A protein surface that mixes nonpolar side chains with charged ones poses a double problem: a partner must cover the first kind without stranding the second away from water. The site considered here, on a bacterial HEPN domain-containing protein, was a largely helical surface of this sort.

Target sequence: MADLEQARSMLRMAYKDFNALIGMQENSLFADEIFGLHVQQAVEKALKAWLCVNEDIYPLTHELARLLVLLENHGADVEKFWPLVQFTMFAVQARYEEGISDLDEPINRAIEIENVRELLTHVEQRIAA

Starting minibinder, 63 residues: MIDYEKLSDEELYEVLRSGEPNLPAYSELYRREAGAKDPEERKRLAEELAEIFAEHEAREAAQ

The predicted pose of the binder on its target:
């Protein structure tokens, strides 16, 4: 049974993380690992909202790939969102402050904001359908 | 300096399971996960990484 109330609540919380991304976009005071953590949080909540629409039980996990695999198992086309699984690393990194991700490439914040927006918009459409 | 990009998935799993969390090894595996196209490889990587992370969380909770 779809739980649209829970889906809307999760999506609303995902938008709070998304709004944080917007606020950090042009502000170098925010480290990339903080930006990346909020990407992970927004994506996690959006995928859980999407699972609620599909009547799926979702695990308590930060592993974005597990959530996408569950969606794919129910027929969702997740291919364009798959690259976002890379952001799971920032949730892992947040638990081990002495380790720094040595992803030497800076995050392209504008691109990732658009990737997250596309996911959020997609989930909104699934809820409205 | 270890070049984690040259290690196999299995070697990276051993690095992560043999001791303390190793962020470069995690980072390389998540990069491979994001680039994987084969559904079976995607599922395998997702399951192994989730299992390793859960093992680390359980170890820390026991301390």
């Amino acid at each position: 049974m779809a739980d649209l109330e829970q889906a809307r609540s999760m999506l609303r919380m995902a938008y709070k993380d998304f709004n944080a991304l917007i606020g950090m976009q042009e502000n170098s005071l925010f480290a990339d690992e903080i930006f990346g953590l909020h990407v992970q949080q927004a994506v996690e909540k959006a995928l859980k909202a999407w699972l609620c629409v599909n009547e799926d039980i979702y695990p308590l996990t930060h592993e974005l790939a597990r959530l996408l695999v569950l969606l794919e198992n129910h027929g969702a086309d997740v291919e364009k969102f798959w690259p976002l699984v890379q952001f799971t690393m920032f949730a892992v990194q947040a638990r081990y402050e002495e380790g720094i991700s040595d992803l030497d490439e800076p995050i392209n914040r504008a691109i990732e904001i658009e990737n997250v927006r596309e996911l959020l918009t997609h989930v909104e459409q699934r809820i409205a359908a | 300096m270890i070049d984690y990009e040259k290690l196999s998935d299995e070697e990276l799993y051993e690095v992560l399971r043999s001791g303390e969390p190793n962020l470069p090894a995690y980072s390389e595996l998540y990069r491979r996960e994001a680039g994987a196209k084969d559904p079976e490889e995607r599922k395998r990587l997702a399951e192994e990484l989730a299992e390793i992370f859960a093992e680390h969380e359980a170890r820390e909770a026991a301390q």

All structures and outcomes were predicted by modelling, and none was tested by experiment. Each step altered the incumbent, the best binder so far, and was judged against it.

The first step, K37->H, replaced a binder loop lysine that formed a salt bridge with target E79. Under this substitution, predicted binding was essentially unaffected, and the incumbent stayed. The histidine only grazed E79, which suggested that the bridge contributed little.

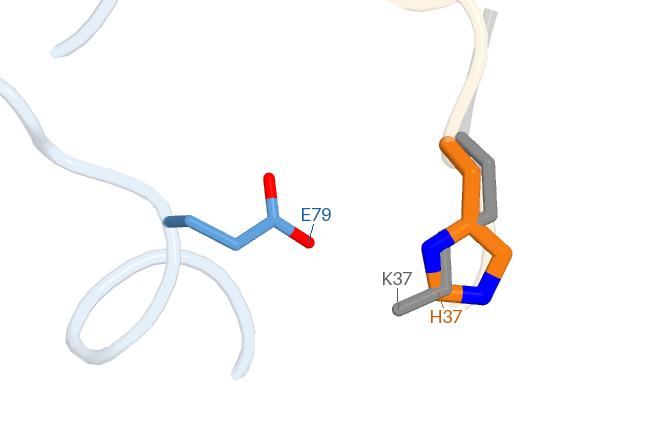
K37->H beside target E79, with the old side chain in gray, the new one in orange and the target's residues in blue. Dashes in these pictures mark polar contacts in a single prediction; the text follows the consensus of the predictions, so the two can differ.

L23->H changed a leucine in binder helix 2 that lay against target M89, Q93 and I100. The variant was predicted to bind less tightly than the incumbent. Histidine kept only a marginal contact with I100, and binder Y26 lost M89. A polar ring probably suited this largely nonpolar patch poorly.

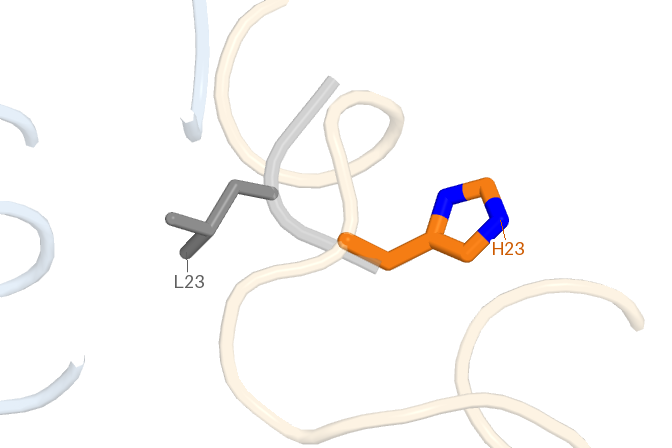
L23->H, with the old binder laid onto the new pose and no target residue near enough to draw.

P21->L replaced a binder loop proline resting on target Y96. The prediction classed it as strongly affinity-reducing. Leucine still reached Y96, but binder Y26, Y30 and A50 lost contacts with target M89, V92 and E63, respectively. Proline's rigidity may have helped position the neighboring helix.

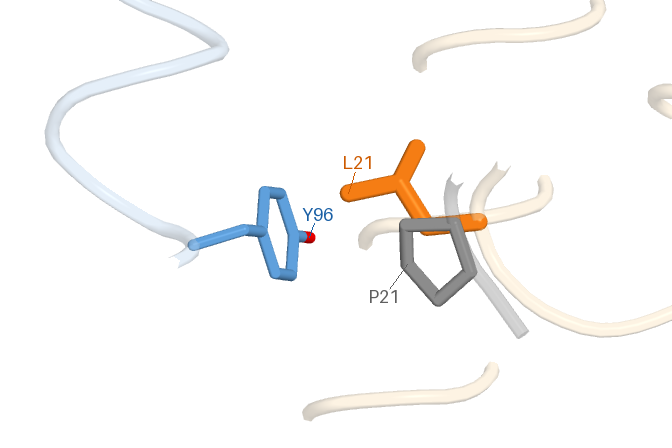
P21->L beside target Y96.

E33->V altered a helix 2 glutamate that touched target A65 and V85 and made a backbone hydrogen bond with target W82. The computed verdict was stabilizing for binding, and the variant became the incumbent. Valine packed against W82 and V85, while binder R42 gained a salt bridge to target E72 and binder Y30 traded target V92 for V85 and Q86. A compact nonpolar group plausibly matched this hydrophobic spot better than a carboxylate.

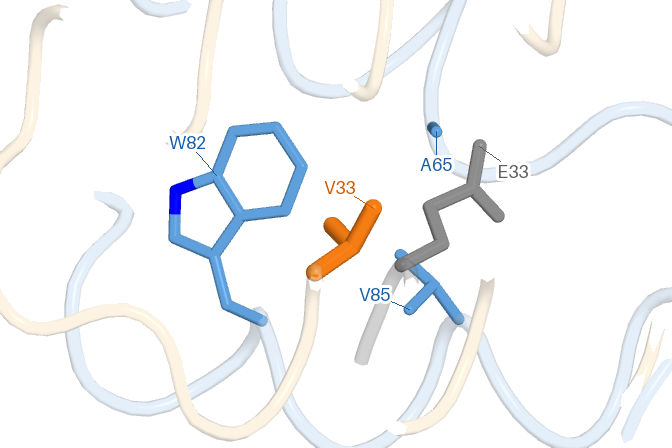
E33->V among target A65, W82 and V85.

P21->L + E47->D changed the proline on target Y96 together with a helix 3 glutamate that brushed target V69. Modelled binding was worse. Leucine contacted target V92 and Y96, binder L23 lost its contact with Y96, and the aspartate remained at the fringe of V69. The earlier single substitution made loss of proline the likelier cause.

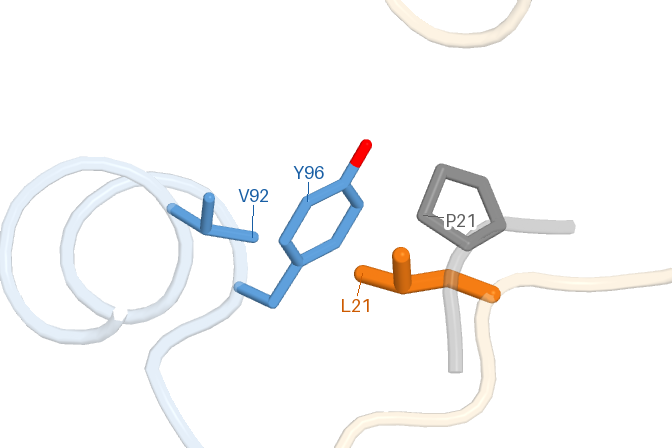
P21->L beside target V92 and Y96.

F53->V replaced a helix 3 phenylalanine lying across target E63, T88 and V92. The resulting complex was predicted to be far less tight than the incumbent's. Valine reached E63 and V92 but not T88, and the salt bridge from binder E57 to target R95 disappeared. The shorter side chain apparently could not span the site.

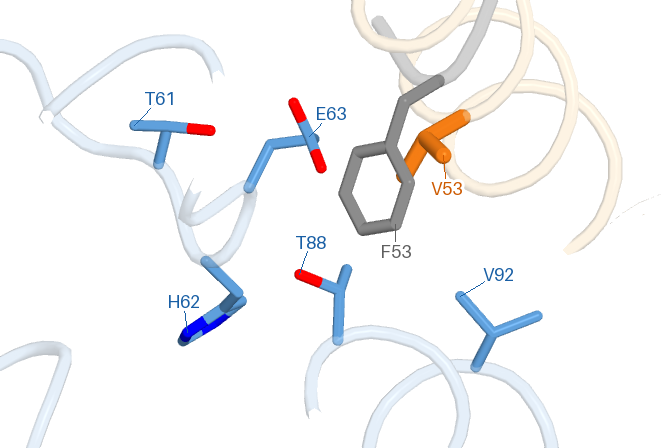
F53->V facing target E63, T88 and V92.

L23->Y + F53->N changed that same phenylalanine and the leucine then touching target M89, Y96 and L103. The pair was computed to be strongly affinity-reducing. Tyrosine lay against target G99 and I100 instead, and asparagine hydrogen-bonded to target E63 without replacing the ring's packing. Two sets of nonpolar contacts were disrupted at once, so neither substitution could be blamed alone.

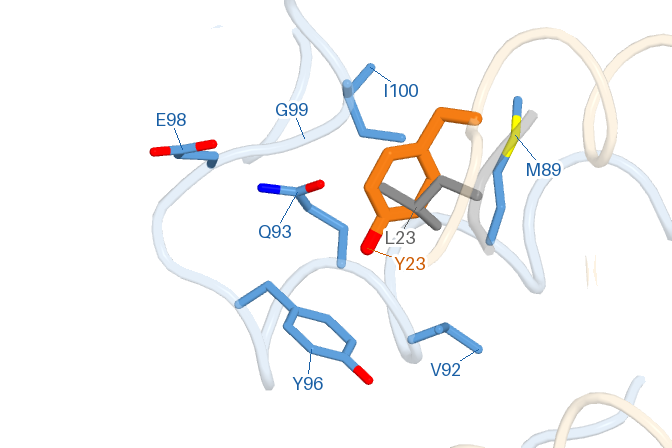
L23->Y near target M89, Y96, G99 and I100.

P21->L + R42->I altered the proline on target Y96 and a helix 3 arginine that bridged target E72 and E79 while leaning on W82. The modelled verdict was destabilizing for binding. The binder shifted, its L21 had no consistent partner, and its I42 touched target W82 and P83. Losing the two salt bridges may have mattered, although the proline substitution was already unfavorable by itself.

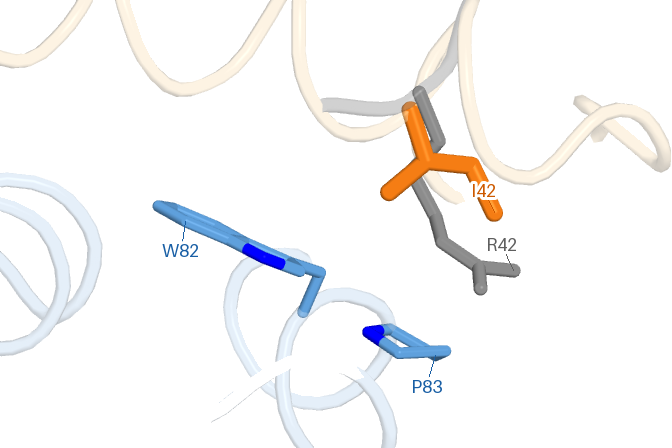
R42->I near target W82 and P83, with the old binder laid onto the new pose.

E47->D + F53->R changed the glutamate skirting target V69 and the phenylalanine on target E63, T88 and V92. With both substitutions, predicted binding was better, and both were carried forward. Binder D47 formed a salt bridge with target R66, while binder R53 formed one with E63 and still lay against V92. Arginine seemed to offer enough length for packing as well as a complementary charge, though its separate contribution was not established.

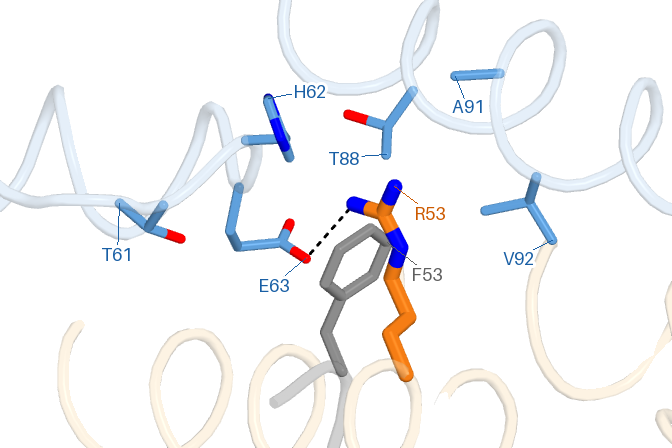
F53->R facing target E63, T88 and V92.

D47->E lengthened the aspartate paired with target R66 by one methylene group. This variant was expected to bind less tightly than the incumbent. Glutamate found no lasting contact with the target. The comparison isolated a benefit of aspartate in this background, probably because it placed the same charge in better geometry.

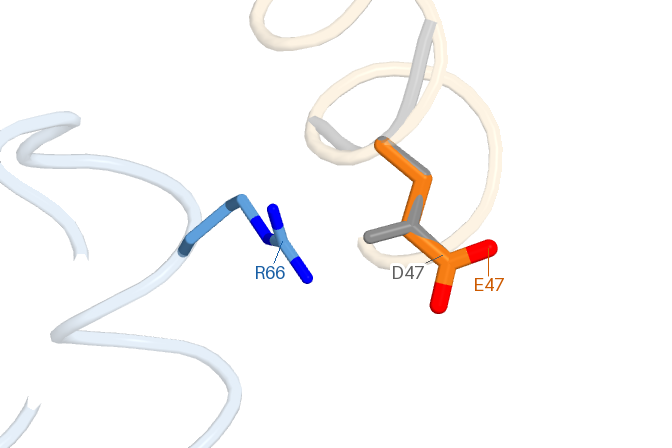
D47->E beside target R66.

D47->N + R53->W replaced the binder's salt-bridge partners for target R66 and E63. The prediction marked the pair as strongly affinity-reducing. Asparagine scarcely reached target V69, and tryptophan covered target E63 and V92 without supplying a charge. Added bulk seemingly could not make up for two lost ion pairs.

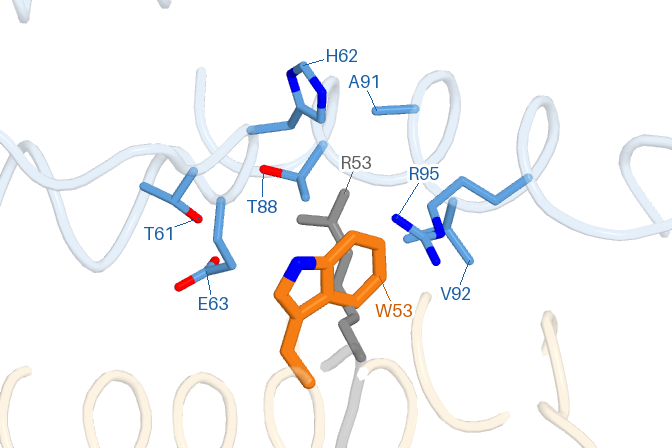
R53->W among target E63, T88, V92 and R95.

R42->H + A46->I changed the arginine engaging target E72, E79 and W82 and a helix 3 alanine set against target A65. The computed verdict was severely destabilizing for binding. The binder could not be placed reliably, so no new contacts could be read. Lost salt bridges and crowding at A65 were both possible causes.

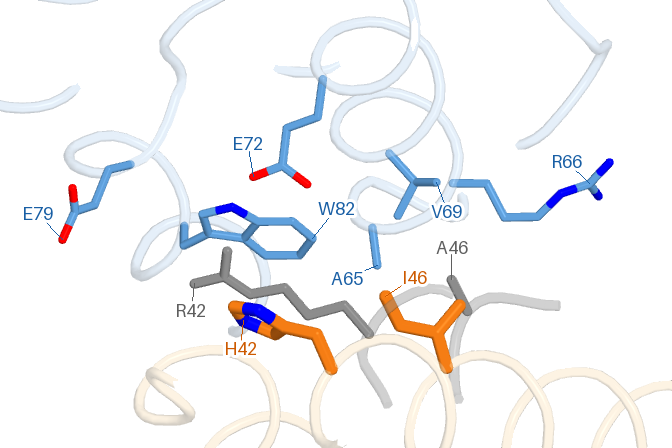
R42->H + A46->I near target A65, E72, E79 and W82.

V33->E returned glutamate to the position where valine now touched target A65 and W82. Under this substitution, predicted binding was far worse, and no dependable binding arrangement emerged. This agreed with a preference for a nonpolar side chain, although the contacts did not explain why the starting design had accommodated glutamate.

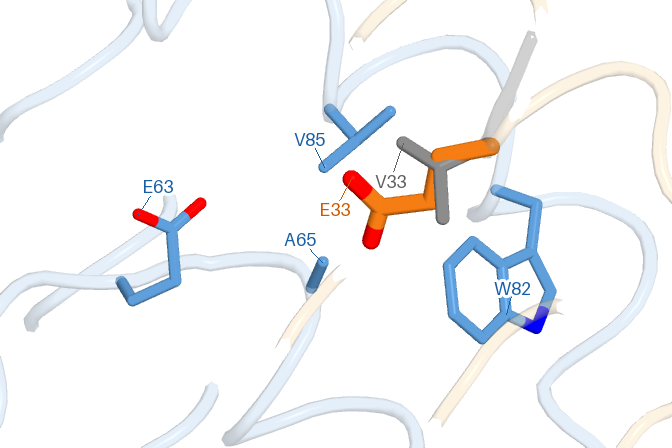
V33->E near target A65, W82 and V85, with the variant laid onto the earlier design's pose.

L23->M exchanged the leucine on target M89, Q93 and I100 for an unbranched side chain. The variant was predicted to bind about as tightly as the incumbent, which was retained. Methionine contacted target M89, V92, Q93 and Y96, suggesting that a flexible nonpolar residue could cover the patch differently to similar effect.

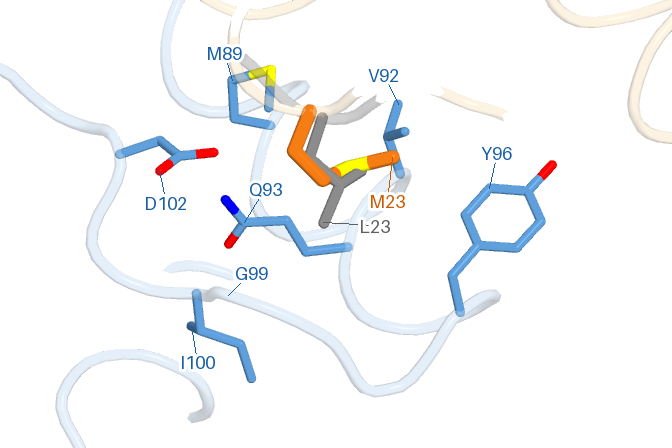
L23->M among target M89, V92, Q93, Y96 and I100.

L23->I + Y30->T altered the same leucine and a helix 2 tyrosine that hydrogen-bonded to target E63 and nestled against E63, T88 and M89. The combination was modelled as strongly affinity-reducing. Isoleucine touched target V92, Y96 and I100, whereas threonine reached only target V85. Losing the tyrosine's ring and hydrogen bond was a plausible cause, but its effect could not be separated from that of the isoleucine.

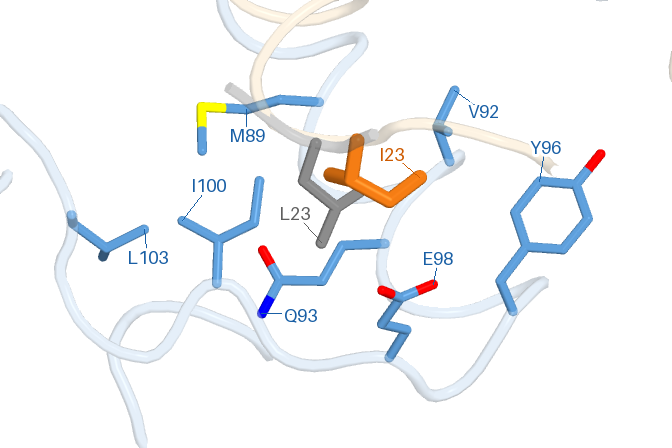
L23->I among target M89, V92, Y96 and I100.

A34->D replaced a helix 2 alanine resting against target Q86. The predicted verdict was destabilizing for binding. Aspartate made only glancing contact with target P83, binder V33 lost target A65, and binder K37 lost its bridge to target E79. A larger, charged group probably disturbed the fit at this end of the helix.

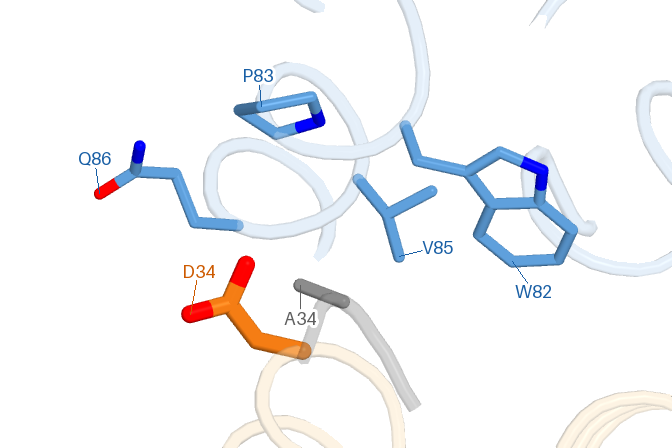
A34->D near target W82, P83, V85 and Q86.

A46->F + H56->W changed two helix 3 residues, the alanine on target A65 and a histidine in slight contact with target Y96. Computed binding was far worse, and the binder's placement was too uncertain to assign contacts. Both variants that enlarged position 46 had behaved this way, which suggested little room there, though each carried a second substitution.

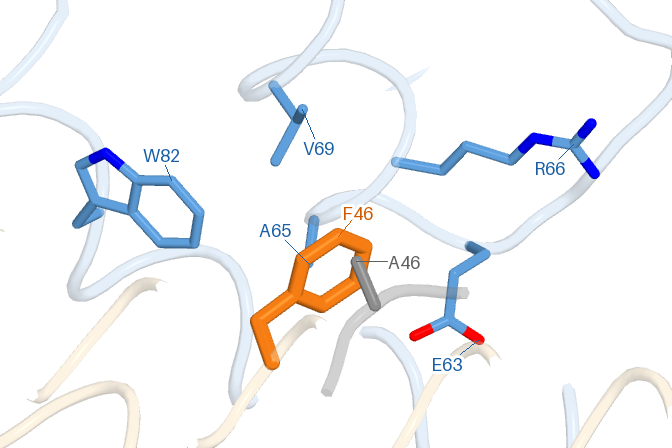
A46->F near target A65, R66, V69 and W82.

The best design overall carried E33->V + E47->D + F53->R and was predicted to bind far better than the start, with a confidently modelled interface.

Final sequence: MIDYEKLSDEELYEVLRSGEPNLPAYSELYRRVAGAKDPEERKRLADELAEIRAEHEAREAAQ

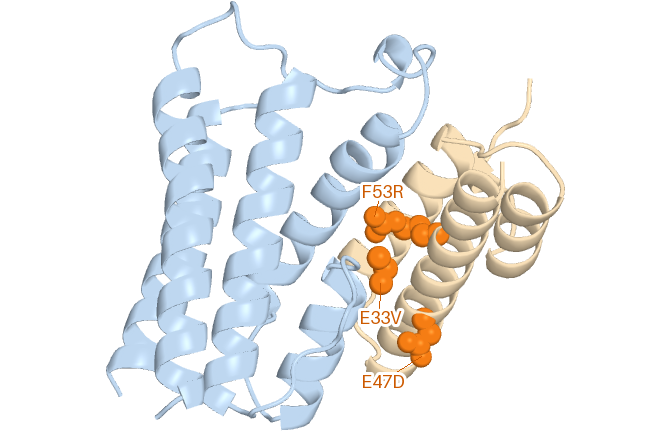
The whole final complex, with the target in pale blue, the binder in pale orange and the side chains that differ from the start as orange spheres.

The predictions favored a binder that divided the work between two helices. Helix 2 supplied mostly nonpolar packing: leucine or methionine at position 23 near target M89, valine at 33 against target A65 and W82, and alanine at 34 beside target Q86. Binder Y30 combined packing with a hydrogen bond to target E63, though it was never varied alone. In the preceding loop, proline was preferred to leucine at 21.

Helix 3 supplied complementary charges, with binder R42 meeting target E72 and E79, binder D47 meeting target R66, and binder R53 meeting target E63 while covering V92. Reach appeared to matter alongside charge, since aspartate outperformed glutamate at 47. The predictions argued against histidine at 23, acidic residues at 33 or 34, and a short side chain at 53. Less directly, through paired substitutions, they also argued against adding bulk at 46 or giving up the salt bridges of helix 3.